# Side-chain substitutions in a minibinder against Tax1-binding protein 3

A methionine near the C-terminus of Tax1-binding protein 3 marked one end of the binding site, where leucines of a 77-residue helical minibinder gathered around it. From there the site ran along a largely nonpolar helix face to a loop bearing proline and phenylalanine, and to a patch of charged side chains.

Target sequence: MSYTPGQPVTAVVQRVEIHKLRQGENLILGFSIGGGIDQDPSQNPFSEDKTDKGIYVTRVSEGGPAEIAGLQIGDKIMQVNGWDMTMVTHDQARKRLTKRSEEVVRLLVTRQSLQKAVQQSMLS

Starting binder sequence: SSYTAEEIVEELARRYREILGLSPSQIRRIKEVLAKALENSKYGADIAFQILRSLARERAKQKGVKLPYVRLRRRSQ

In silico complex, binder last:
Amino acid sequence: MSYTPGQPVTAVVQRVEIHKLRQGENLILGFSIGGGIDQDPSQNPFSEDKTDKGIYVTRVSEGGPAEIAGLQIGDKIMQVNGWDMTMVTHDQARKRLTKRSEEVVRLLVTRQSLQKAVQQSMLS
Amino acid sequence: SSYTAEEIVEELARRYREILGLSPSQIRRIKEVLAKALENSKYGADIAFQILRSLARERAKQKGVKLPYVRLRRRSQ
Repeated sequence: MSYTPGQPVTAVVQRVEIHKLRQGENLILGFSIGGGIDQDPSQNPFSEDKTDKGIYVTRVSEGGPAEIAGLQIGDKIMQVNGWDMTMVTHDQARKRLTKRSEEVVRLLVTRQSLQKAVQQSMLS
Repeated sequence: SSYTAEEIVEELARRYREILGLSPSQIRRIKEVLAKALENSKYGADIAFQILRSLARERAKQKGVKLPYVRLRRRSQ
């Protein structure tokens, strides 16, 4: 799906590679999520589309792996290591992110409208 | 914290001046965007703080400079 010159881009996609931090027996990501198909989408403060049931980042820990990798609060998570995250329950998303066998997770994210609006305000 | 989203924007624009370099009109627009979006969130100031800090960190990385440590938790009510 290529972008035609002179047309606005419909989505901004970012790739984020998180190297989990081993802390004892735990692997730490350094971020929290909201959303899921089983959650009330109107509680997402980052999206203009209040029916969007996607998974979004609610908190990024200062100095943690997610922050170092460039993940931002409000990012909508589209994929984790190639697995779809757009039509999953909250718990399914959490389990996909916290698989003990995966020390590295590659996220495909889109910047949400709030974060994008702030970035646009900084460019002009 | 007891800060509003607008107060967070003002303070972080000041603390990150050399990294972000925001003009008064940019600051005003950012305040308007965040105030409207976060008016119903009890965590609005925390969200505003994390958004601006995340953008400042990305820009600091691009410029090859260290992001200053910022903490805003001494305001009493």

All structures and binding outcomes were computed, not measured. Each design was made from the best one so far, termed the reference, and compared with it.

## 1. E58D

Swapped into the starting reference, E58D left predicted binding essentially unaltered. Binder E58, in helix 3, had hydrogen-bonded to target Q72, whereas the shorter aspartate made no lasting contact. That bond therefore appeared dispensable. The substitution was not carried forward.

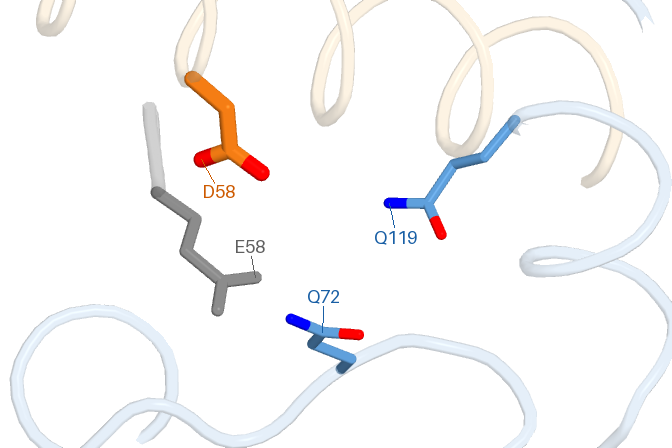
Binder E58D near target Q72 and Q119, with the old side chain in gray, the new one in orange and target residues in blue. The close-ups each come from a single predicted structure, whose polar contacts are dashed; the description keeps to bonds found in a majority of the models.

## 2. Q50E

Q50E was predicted to come out behind the reference. Binder Q50, in helix 3, had hydrogen-bonded to the backbone of target V60 and rested against target I73; the variant could not be placed reliably on the target. Glutamate has nearly the shape of glutamine but lacks its amide hydrogens, so it may have lost the bond while bringing a charge beside a nonpolar surface. Q50 was retained.

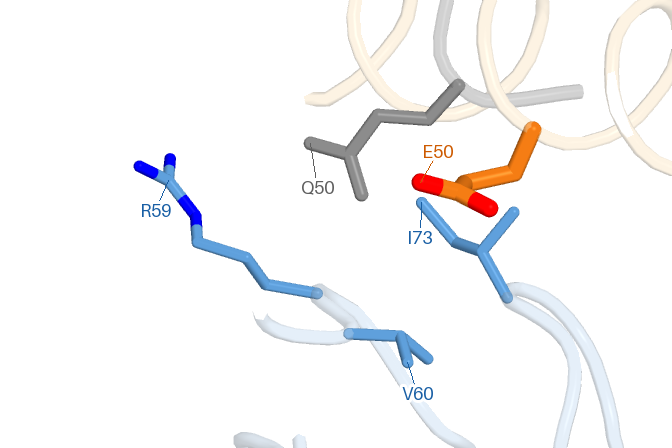
Binder Q50E with target R59, V60 and I73.

## 3. L22F and L38E

Compared with the reference, L22F with L38E was predicted to reduce affinity. Binder L22, in a loop, had lain against target M122, and binder L38, in helix 2, against target P45. The variant's binding mode was uncertain. A bulkier ring could have crowded the methionine, or a carboxylate could have suited the nonpolar proline poorly, but the effects were not separable. Neither substitution was kept.

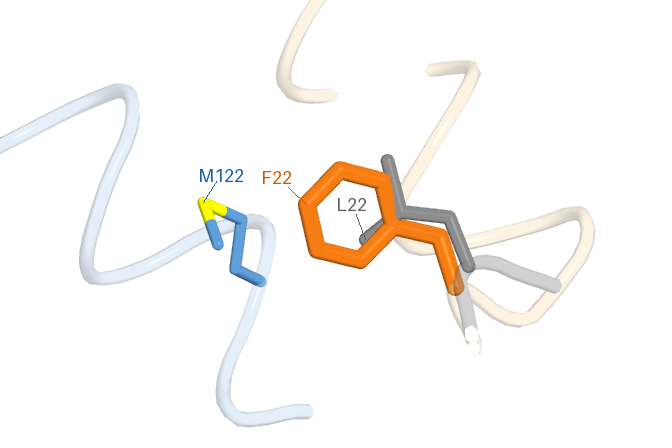
Binder L22F beside target M122, with the variant superimposed on the earlier design's pose.

## 4. L20P and L22F

The design combining L20P and L22F showed a predicted loss of affinity. Binder L20, in helix 1, had only grazed target M122, against which binder L22 packed, and no dependable arrangement emerged after the change. Proline lacks a backbone amide hydrogen and may have disturbed the helix. L22F was again a possible cause, although it was not tested alone. Both leucines stayed.

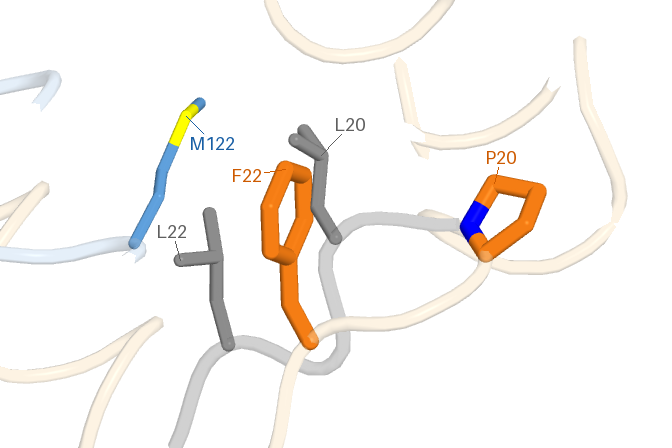
Binder L20P and L22F near target M122.

## 5. E58K and R59A

Introduced into the reference, E58K and R59A impaired modelled binding. In helix 3, binder E58 had bonded to target Q72, while binder R59 had made marginal contact with target M122. The new contacts could not be established. Since E58D had lost the Q72 bond without evident cost, charge reversal or removal of the arginine seemed a likelier cause than loss of that bond. The pair was discarded.

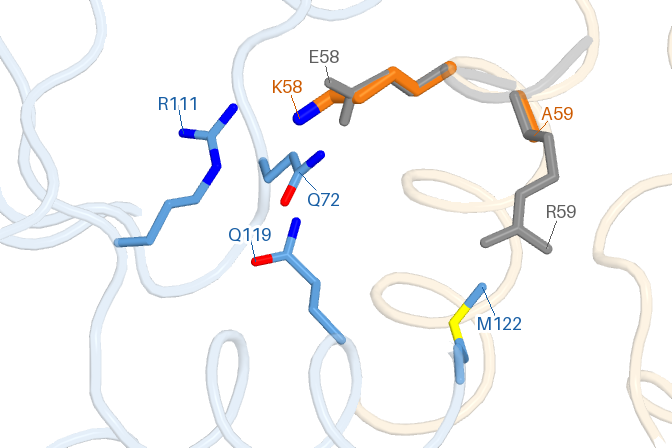
Binder E58K and R59A overlaid on the earlier design's pose, with target Q72, R111, Q119 and M122.

## 6. L38Y

L38Y was expected to bind less well than the reference. The leucine in binder helix 2 had packed against target P45, and the tyrosine variant had no well-defined position on the target. Together with the design containing L38E, this suggested that the spot suited a moderately sized aliphatic group better than a larger or more polar one. Leucine was kept.

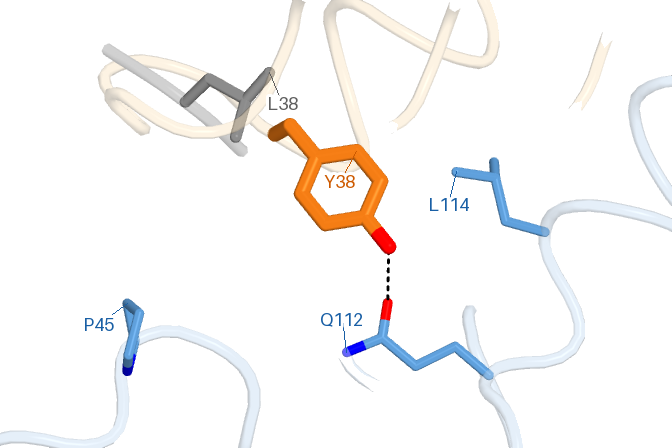
Binder L38Y with target P45, Q112 and L114.

## 7. A37L and R53K

Relative to the reference, A37L with R53K was predicted to lower affinity. Binder A37, in helix 2, had touched target L114, and binder R53, in helix 3, had formed a salt bridge with target E62. The altered complex was too uncertain to interpret. Leucine added bulk, while lysine kept the charge but lost arginine's broad hydrogen-bonding group; this design alone could not distinguish the two effects. Neither was adopted.

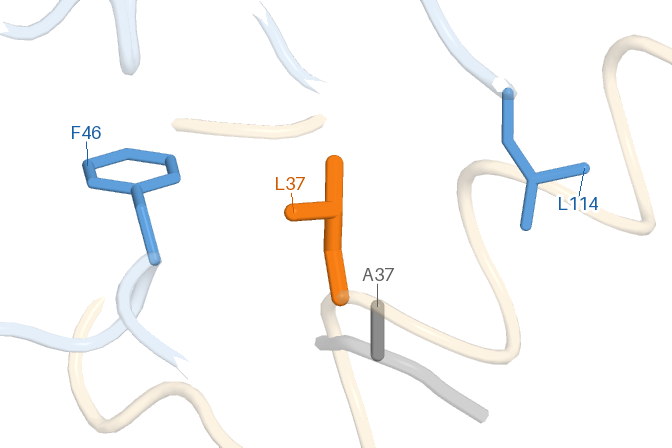
Binder A37L with target F46 and L114.

## 8. I30Q and L34F

Pairing I30Q with L34F gave a computed drop in affinity. Both positions in binder helix 2 had faced the target's C-terminal helix, I30 contacting target V118 and S121, and L34 contacting target L114 and V118. No reliable placement was found for the variant. A long polar side chain, a rigid aromatic ring or both may have spoiled the fit between the helices. The reference was unchanged.

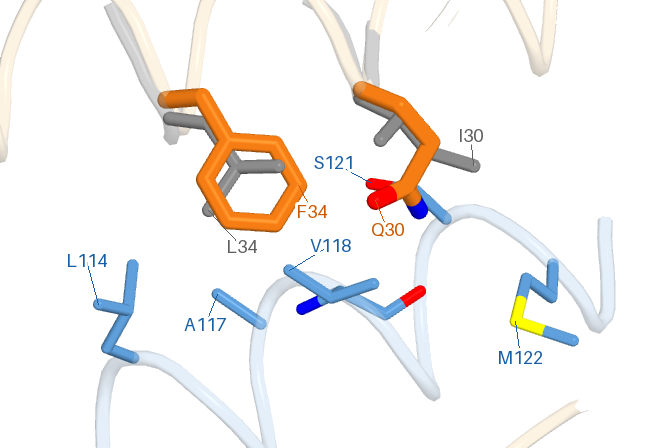
Binder I30Q and L34F superimposed on the earlier design's pose, with target L114, A117, V118, S121 and M122.

## 9. A37L

Placed in the reference by itself, A37L weakened predicted binding. The methyl group of binder A37 had already reached target L114, and with leucine the binder's position became uncertain, suggesting little spare room. A37L could thus have accounted for the loss in design 7, leaving the effect of R53K unknown. Alanine was retained.

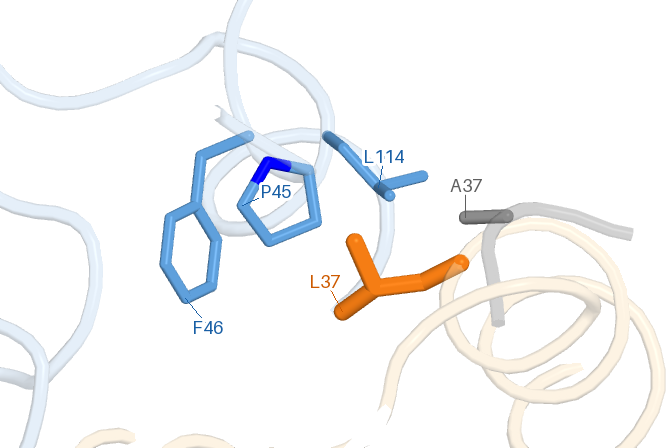
Binder A37L with target P45, F46 and L114.

## 10. R53Y

R53Y was predicted to fall behind the reference. Binder R53 had paired with target E62, near the salt bridge between binder R57 and target E67. The variant yielded no trustworthy contacts, but neutral tyrosine could not have formed the same ion pair, so this acidic patch probably favored a positive charge. Arginine stayed.

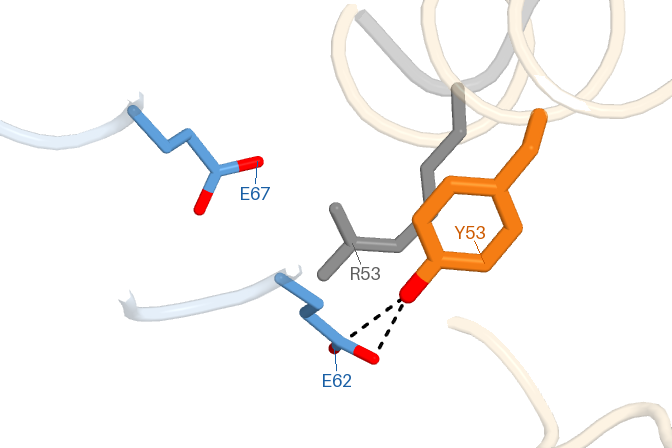
Binder R53Y with target E62 and E67.

## 11. Q26E and Q50D

Against the reference, Q26E with Q50D was predicted to reduce affinity. Binder Q26, in helix 2, had hydrogen-bonded to the backbone of target M122 and S124, and binder Q50 to that of target V60. How the variant would sit was unresolved. Carboxylates cannot donate hydrogen bonds to backbone carbonyls, an explanation consistent with Q50E, although neither substitution was isolated here. Both were set aside.

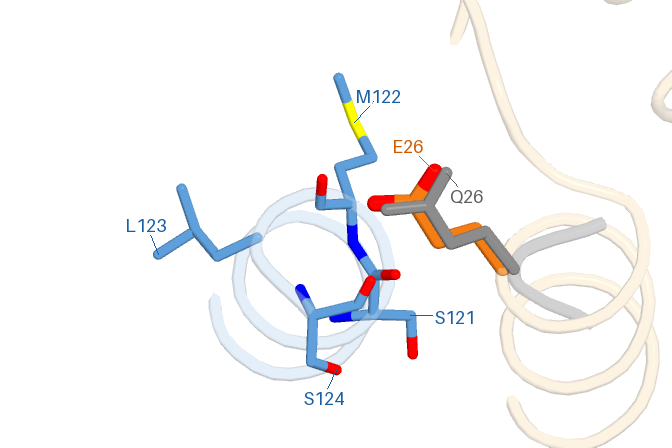
Binder Q26E overlaid on the earlier design's pose, with target S121, M122, L123 and S124.

## 12. Q26I and I51L

The design carrying Q26I and I51L lost predicted affinity. Binder Q26 had bonded to the target's C-terminal backbone, and binder I51, in helix 3, had nestled against target L114 and V118. The variant lacked a dependable binding mode. Isoleucine at position 26 offered no side-chain hydrogen bond, and leucine at 51 shifted the branching of a packed side chain; either could have been responsible. Neither was kept.

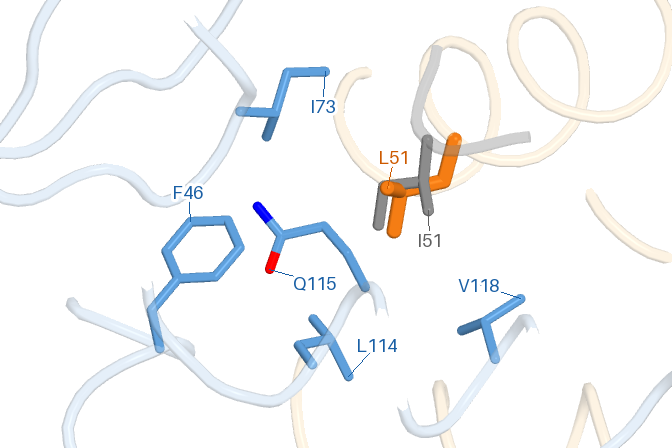
Binder I51L among target F46, I73, L114, Q115 and V118.

## 13. I30T

Swapped into the reference, I30T improved predicted binding. Where binder I30 had packed against target V118 and S121, threonine hydrogen-bonded to S121. Nearby, binder V33 gained contact with target V118, while binder R29 lost a hydrogen bond to target S124 and binder L34 lost contact with target L114.

Threonine is β-branched like isoleucine but smaller, and its hydroxyl plausibly suited the facing serine. The longer glutamine had not helped alongside L34F, so size may have mattered as well as polarity. This design became the reference.

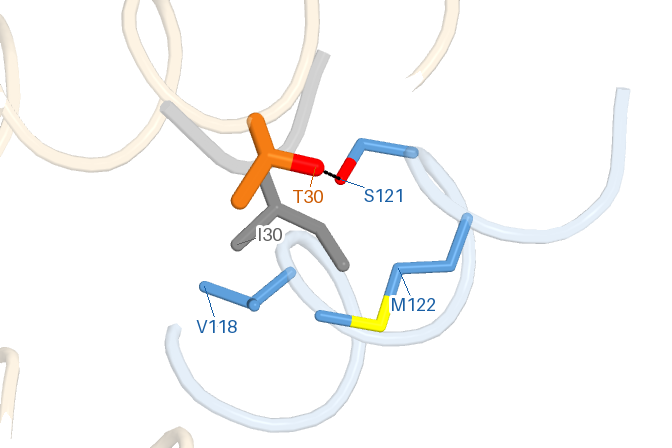
Binder I30T with target V118, S121 and M122.

## 14. S76G

S76G was predicted to come out about level with the new reference. Position 76 lay in the binder's C-terminal loop, where neither serine nor glycine made persistent contact with the target, which probably explained the lack of effect. Serine was retained.

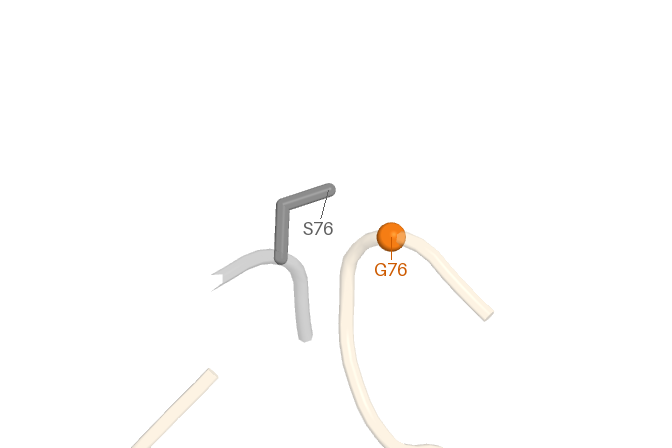
Binder S76G, with the old binder superimposed on the new pose and no target residue near enough to be drawn.

## 15. S41Y and D46E

Compared with the reference, S41Y with D46E was predicted to enhance affinity greatly. Binder S41, in a loop, had only brushed target P45. Tyrosine lay along target Q43, N44 and P45 and hydrogen-bonded to the backbone of target S42. In binder helix 3, E46 kept the salt bridge that D46 had made with target R59.

Aromatic rings pack well against proline, making the added loop contact a plausible source of the gain. However, the longer glutamate might also have improved the salt bridge, and neither substitution was tested alone. Both entered the reference, joining I30T.

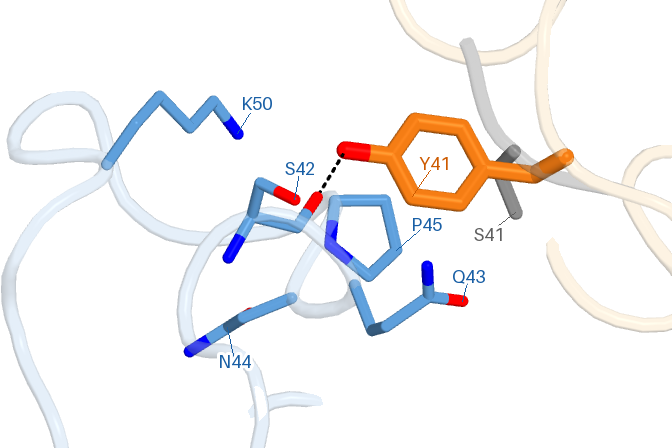
Binder S41Y with target S42, Q43, N44, P45 and K50.

## 16. Q26N

The Q26N design roughly matched the reference in predicted affinity. In that reference, binder Q26 had packed against target M122 and bonded to its backbone. Asparagine kept the packing and bonded to the backbone of target S121 instead. Binder Y41 gained a bond to the backbone of target N44, while packing was lost between binder Q50 and target R59 and between binder L55 and target M122. Either amide apparently served, and Q26 was retained.

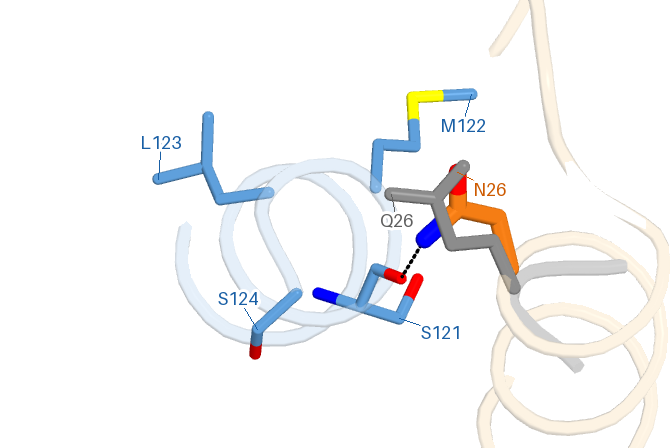
Binder Q26N with target S121, M122, L123 and S124.

## The best design and the target's preferences

Design 15, carrying I30T, S41Y and D46E, was the best overall. Its interface was modelled with confidence, and it was predicted to bind far better than the starting binder.

Final binder sequence: SSYTAEEIVEELARRYREILGLSPSQIRRTKEVLAKALENYKYGAEIAFQILRSLARERAKQKGVKLPYVRLRRRSQ

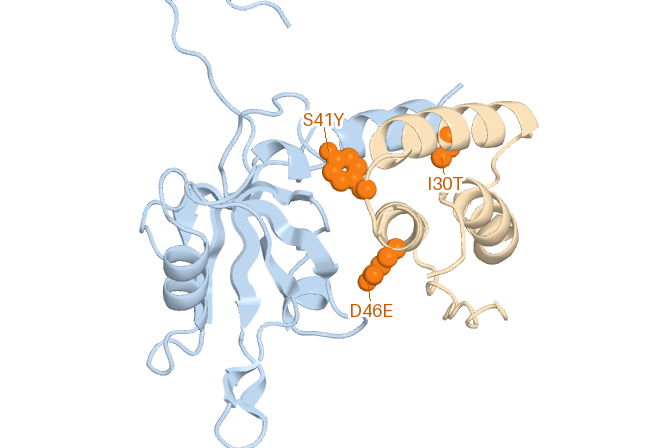
The final complex, with the target in pale blue, the binder in pale orange and the side chains changed by I30T, S41Y and D46E as orange spheres.

Along the target's C-terminal helix, the predictions favored an aliphatic binder surface formed by L22, V33, L34, I51 and L55, with a small A37 against target L114 and a short, polar T30 facing target S121. At the target's P45–F46 loop, they favored binder L38 and I47, with Y41 covering the loop, introduced together with an E46 opposite target R59. The preferred polar contacts were binder amides at 26 and 50 bonding to the target backbone, and binder R53 and R57 meeting target E62 and E67.

The predictions argued against added bulk at binder position 37, tyrosine at 38 or 53, and an acid at 50. The other unfavorable substitutions occurred only in pairs and could not be judged individually. Shortening the side chain through Q26N, E58D or S76G was tolerated but brought no predicted gain.